User: The target is subunit IIB of a PTS mannose/fructose/sorbose transporter from Bacillota: MIIHYRVDERVIHGQTTTKLTKETTIHGIIVVDDKIAADPFMKQLYKTTLPESIKVYCFDTEKALKKLPEADASQKNYLVIFKYPTTVAALIERGYRLSSQLNIGPQSVREGSAYIMPMIGLLPEEIQALDIIEQAGTKIILNPQFMTPNYTWKEARTKANLK

The starting design is a 78-residue minibinder: GYDNYVYDIYEFKFEGKKYAVLEAYEKNDPFKDPDPLAIFRKDGDDYDLVIFIPSGNYSEDEVKLAKKLLKEYYKKYK

Structure prediction before any mutation:
């Protein structure tokens, strides 16, 4: 079962990932990113930040379309992490539907980013990706540090005065 | 042990030299998703180790070469 979906630019890192694995039993973490999937050194680095009992998988988009439904149907618990929201939208456009809400973690401000809230800046295409994800029926929660209050995408979009 | 793993070897040429990538996955892995473990340079009947990825103990130059070789391997077999 996929118990949590998260977008996080740092993907797998210290306290954030440890907190998610402490709240419930996680048997595997699935990273979905085309560049990361082609880099076994990144996968090895992720393994060093996690208990050996947690399996790490790095899928490109093509493999994710096949393997995420298997993870949804599994009796094992998986955390799914994306680096960018555009990857999630691409999966949805190809027929994948998330089985639960999408959590948005930190996204650094880059050239061309709109400021959304502290620790979250989004490019125009990433804003559009979140709109696509929400329109497909996925609830989106912005919670970059696992702190309260949480914001829905609708609330964050309104506060940032986006169209 | 080796009884719990499936191993595969993939050979290719890069810049006029022959290489091999050794992969493995656990037999009970639900996704059967192999990891590159090692890269060898093939010289006749001999194999010279380029990198052992699980060691985590390699130079910047070793990583740079390994990434180039893995791109070629990925193009050909993945």
């Amino acid at each position: 079962m996929i118990i949590h979906y998260r977008v996080d630019e740092r993907v797998i890192h210290g306290q954030t990932t440890t907190k998610l694995t402490k709240e419930t039993t996680i048997h595997g973490i699935i990273v979905v990113d085309d560049k990361i999937a082609a880099d076994p050194f990144m996968k090895q680095l992720y393994k060093t930040t996690l208990p050996e009992s947690i399996k790490v998988y790095c899928f490109d988009t093509e493999k994710a379309l096949k393997k995420l439904p298997e993870a949804d149907a599994s009796q094992k618990n998986y955390l799914v992490i994306f680096k960018y929201p555009t990857t999630v939208a691409a999966l949805i456009e190809r027929g994948y539907r998330l089985s639960s809400q999408l959590n948005i973690g930190p996204q650094s401000v880059r050239e061309g980013s709109a400021y959304i809230m502290p620790m979250i800046g989004l490019l125009p295409e990433e804003i559009q990706a979140l709109d696509i994800i929400e329109q497909a029926g996925t609830k989106i929660i912005l919670n970059p540090q696992f702190m309260t209050p949480n914001y829905t995408w609708k609330e964050a979009r309104t506060k940032a005065n986006l169209k | 042990g080796y009884d719990n793993y499936v191993y595969d070897i993939y050979e290719f040429k890069f810049e006029g030299k022959k290489y091999a990538v050794l992969e493995a996955y656990e037999k009970n892995d639900p996704f059967k998703d192999p990891d590159p473990l090692a890269i060898f340079r093939k010289d006749g009947d001999d194999y010279d180790l380029v990198i052992f990825i699980p060691s985590g103990n390699y130079s910047e130059d070793e990583v740079k070469l390994a990434k180039k070789l893995l791109k070629e391997y990925y193009k050909k077999y993945k």

Where does it sit?

Expert: Both the structures and the effects of each replacement are computed predictions, not measurements. The binder covers two target patches. Binder F31 lies against target I30, Y57, F59, K67, A71 and Y78, while binder I51, I53, Y58, V63, A66 and L70 gather around target P40 and F41. Binder E26, D33 and D35 form salt bridges with target K55, K63 and K43, respectively. Each step alters the incumbent, the best binder so far.

User: Could D33K weaken the interaction with the target?

Expert: Yes, it is predicted to weaken it greatly. Binder D33, in a loop, rests on target F59 and pairs with target K63. With lysine there, the binder has no reliable placement, plausibly because like charges repel. D33 stays.

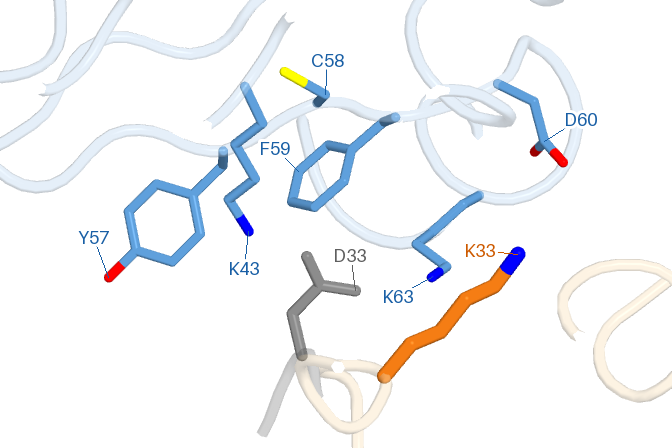
D33K overlaid on the earlier pose, with the old side chain gray, the new one orange, and target residues including K43, F59 and K63 blue. The close-ups each come from a single predicted structure, whose polar contacts are dashed; the text counts only contacts that most of the models share.

User: Would E26D hurt the binder's grip?

Expert: No, predicted binding holds steady. The shorter acid, on the binder's second strand, gives up the salt bridge and only grazes target K55, suggesting that this pairing matters little. The incumbent stands.

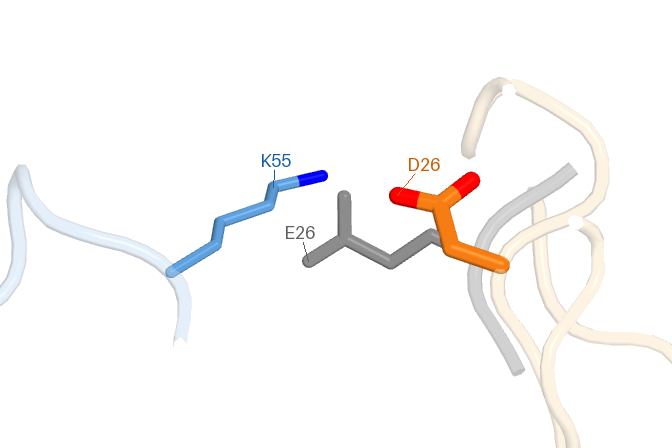
E26D beside target K55.

User: True or false: the variant with D48V and L65F binds less tightly than the incumbent.

Expert: False; it is predicted to bind more tightly, and becomes the incumbent. Neither position, on the binder's fourth strand and its helix respectively, keeps contact with the target before or after. The contacts don't explain the gain, and neither replacement can be credited alone.

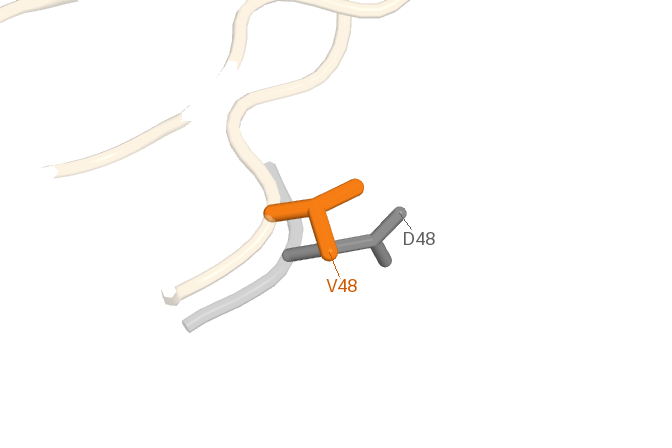
D48V, with no target residue near enough to draw.

User: What would you expect from I53W?

Expert: Expect weaker binding. Both side chains touch target P40 and F41 from a binder loop, while elsewhere the incumbent's salt bridge from binder D35 to target K47 disappears. The bulky indole may fit this patch less comfortably. I53 stays.

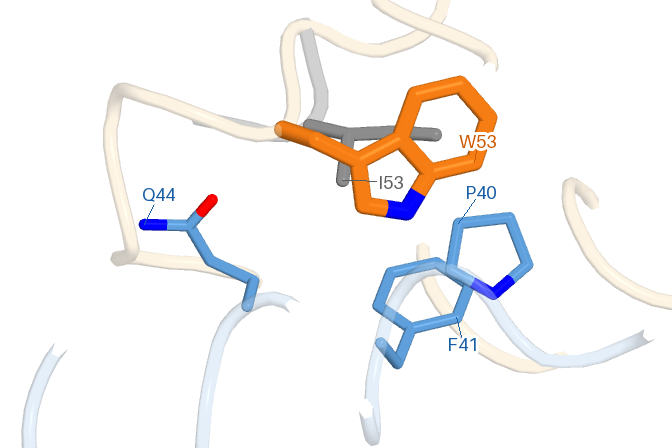
I53W with target P40, F41 and Q44.

User: Is the binder improved by F31W with L70R?

Expert: It appears not; predicted binding worsens, so neither is kept. Binder W31 retains the phenylalanine's neighbours and hydrogen-bonds to target E70, but loses a backbone hydrogen bond to target K67. On the binder's helix, R70 touches target P40 as leucine did. Elsewhere, binder P34 gains a backbone hydrogen bond to target K43, while binder D33 and I53 leave target F59 and P40, respectively. This step cannot separate the two replacements.

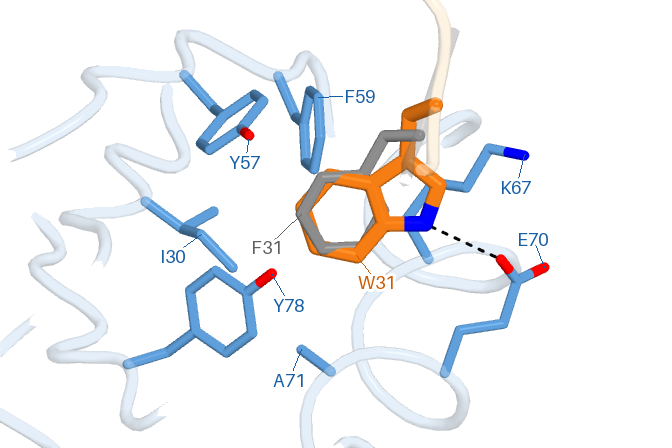
F31W among target residues including Y57, F59, E70 and Y78.

User: True or false: D33W with Y58F strengthens binding.

Expert: False; predicted binding gets far weaker, and both are dropped. Tryptophan removes the acid facing target K63, while phenylalanine removes a hydroxyl from the binder loop lying on target F41. No dependable pose emerges. The resemblance to D33K points toward the lost acid, though Y58F may contribute.

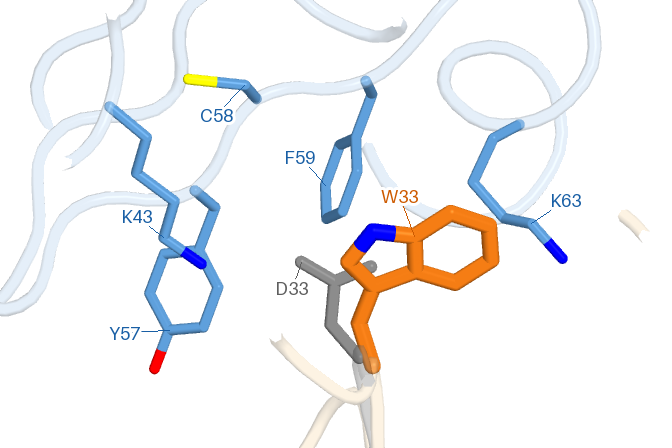
D33W near target K43, Y57, F59 and K63.

User: Could F31W alone weaken the interaction?

Expert: Unlikely; predicted binding stays similar, and the incumbent remains. The larger ring loses target I30 but hydrogen-bonds to target E70, and the backbone hydrogen bond shifts from target K67 to K63. Binder D29 and K32 gain contacts while D33 and D35 lose some. The earlier setback with L70R therefore probably comes from that arginine, alone or in combination, perhaps because a charge suits nonpolar target P40 poorly.

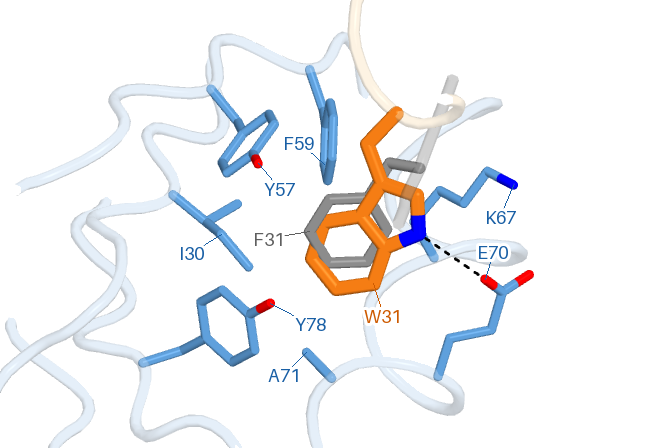
F31W with target I30, Y57, F59, K67 and E70.

User: Would P30E hurt the binder's grip?

Expert: No, it is predicted to improve it. The binder's loop proline only brushes target Y57, E70 and Y78. Glutamate lies against target Y78 and hydrogen-bonds to both it and target S74. A carboxylate accepting bonds from two hydroxyls plausibly explains the gain, which comes despite binder D35 losing target K47. P30E joins the incumbent.

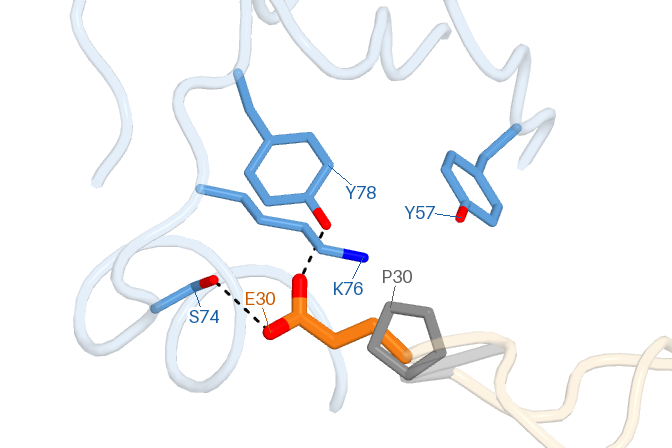
P30E with target Y57, S74, K76 and Y78.

User: True or false: the variant with F31D and P54D binds less tightly than the incumbent.

Expert: True, far less tightly by prediction, so neither is kept. Binder F31 has broad contact around target Y57, F59 and Y78, whereas binder P54, in another loop, hardly reaches target Q44. The variant cannot be placed with confidence. Trading a well-packed ring for a small charge is the likelier cause, though it is not isolated.

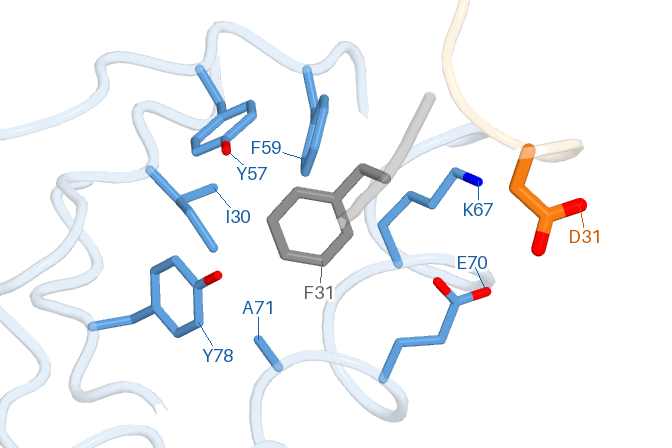
F31D overlaid on the earlier pose, among target I30, Y57, F59 and Y78.

User: What would you expect from F31R with Y74V?

Expert: Expect much weaker binding. Arginine replaces the same ring, and valine shortens a binder helix residue that rests on target A38. Again there is no trustworthy pose from which to read new contacts. A need for an aromatic at binder position 31 would fit every variant there, although Y74V may share the blame. The incumbent stands.

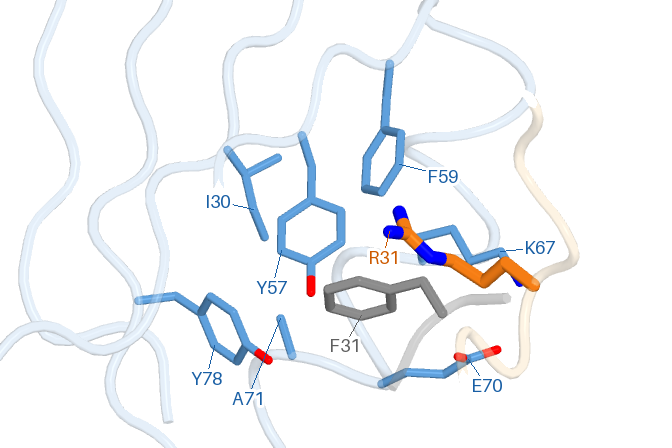
F31R overlaid on the earlier pose, near target Y57, F59, K67 and Y78.

User: Is the binder improved by L37W?

Expert: It appears not; modelled binding worsens. On the binder's third strand, neither side chain has lasting contact with the target, and binder D35 even regains its salt bridge to target K47. The contacts leave the decline unexplained. L37 stays.

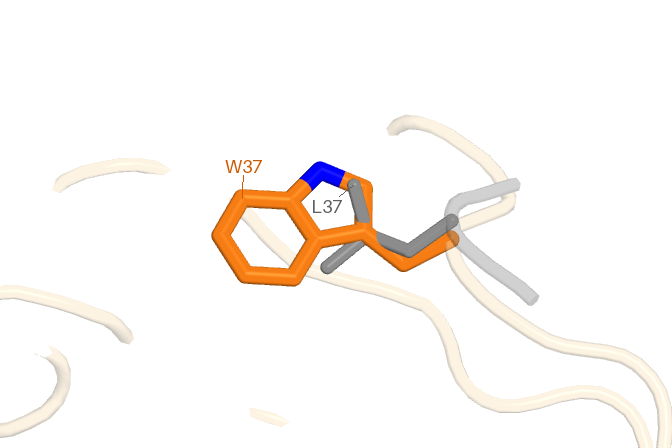
L37W, with no target residue close enough to show.

User: True or false: P36V with F52D strengthens binding.

Expert: True, predicted binding improves, and both enter the incumbent. On the binder's third strand, valine touches target P40 as proline did, while position 52, on the fourth, makes no steady contact either way. The changes lie elsewhere. Binder D33 adds a salt bridge to target K43 and settles against target Y57, and binder D35 bridges to target K47, although they lose packing against target K63 and K43, respectively. The pair may position these acids better, but neither replacement earns the credit alone.

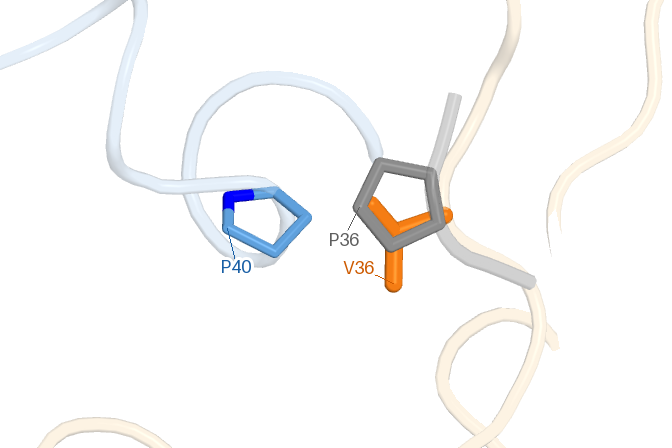
P36V beside target P40.

User: Could I51V with I53V weaken the interaction?

Expert: Unlikely; computed binding stays similar. Binder V51, on the fourth strand, still meets target F41, and binder V53 keeps target P40 and F41 while losing Q44. Smaller branched side chains seem sufficient for this nonpolar patch, but with no gain, the isoleucines stay.

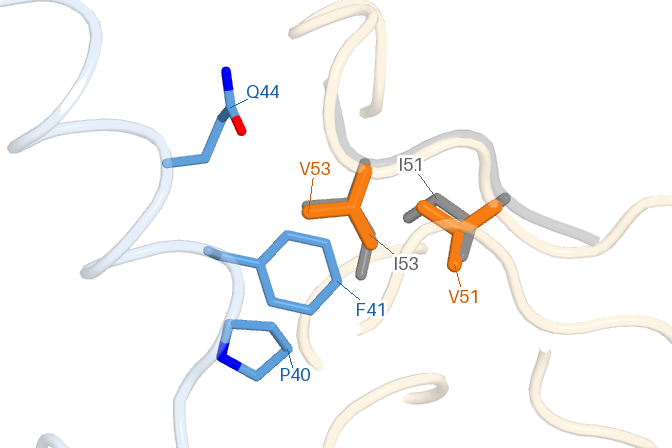
I51V and I53V with target P40, F41 and Q44.

User: Would D35G with A66I hurt the binder's grip?

Expert: Yes, it is predicted to weaken binding, and neither is kept. Glycine on the binder's third strand loses the salt bridges to target K43 and K47. Binder D33 also lets go of target K43 and Y57, leaning on target K63 instead. On the binder's helix, isoleucine touches target F41 as alanine did. Lost charge pairing is a plausible cause, though extra flexibility or crowding could contribute.

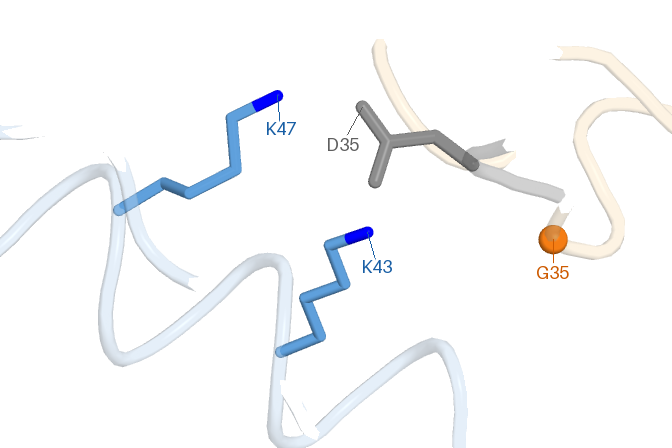
D35G with target K43 and K47.

User: True or false: the variant with D33V and A66F binds less tightly than the incumbent.

Expert: True, it is predicted to bind far less tightly. Binder V33 touches target F59 and K63, but loses target Y57 and cannot form the salt bridges to target K43 and K63. Binder F66 still meets target F41. Its bulk may matter, but every variant lacking D33 fares very badly, which suggests that the acid is central. Both are dropped.

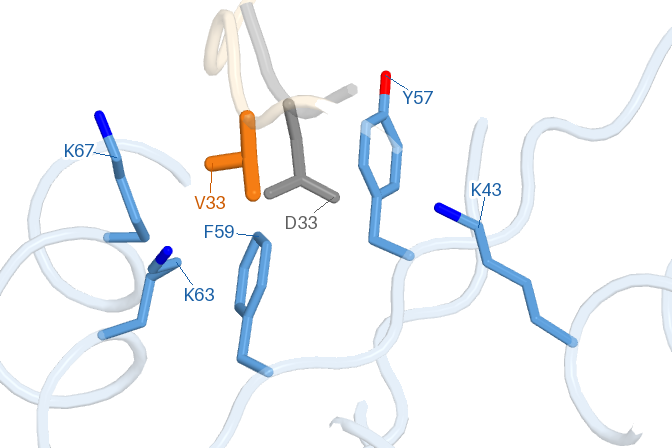
D33V with target K43, Y57, F59 and K63.

User: Which design is best overall?

Expert: The one carrying P30E, P36V, D48V, F52D and L65F, which has a confidently modelled interface and is predicted to bind far better than the start: GYDNYVYDIYEFKFEGKKYAVLEAYEKNDEFKDPDVLAIFRKDGDDYVLVIDIPSGNYSEDEVKFAKKLLKEYYKKYK

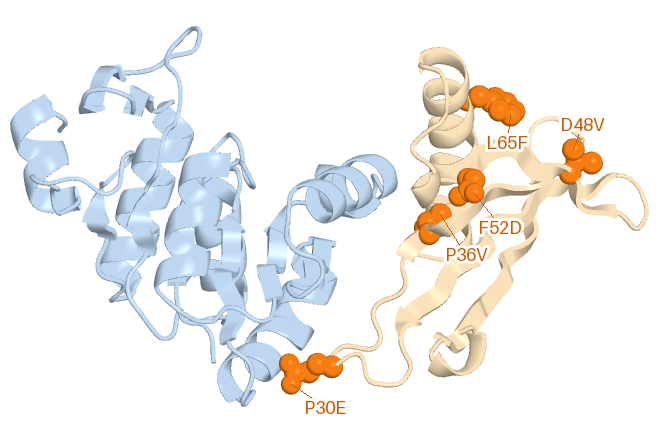
The final complex, with the target pale blue, the binder pale orange, and side chains that differ from the start as orange spheres.

User: What does this target want from a binder?

Expert: The predictions favor an aromatic anchor flanked by acids. Binder position 31 suits phenylalanine, or about equally tryptophan, against target Y57, F59 and Y78. Binder E30 reaches the hydroxyls of target S74 and Y78, while binder D33 and D35 engage target K43, K47 and K63.

Around target P40 and F41, they favor nonpolar contact from binder positions 36, 51, 53, 58, 63, 66 and 70, with isoleucine or valine at 51 and 53. Binder V48, D52 and F65 are worth keeping, although each arrives in a pair and lacks steady target contact.

They argue against removing binder D33 or placing tryptophan at 37 or 53. On the less certain evidence of paired replacements, also avoid a charge at 31, arginine at 70, glycine at 35 and extra bulk at 66.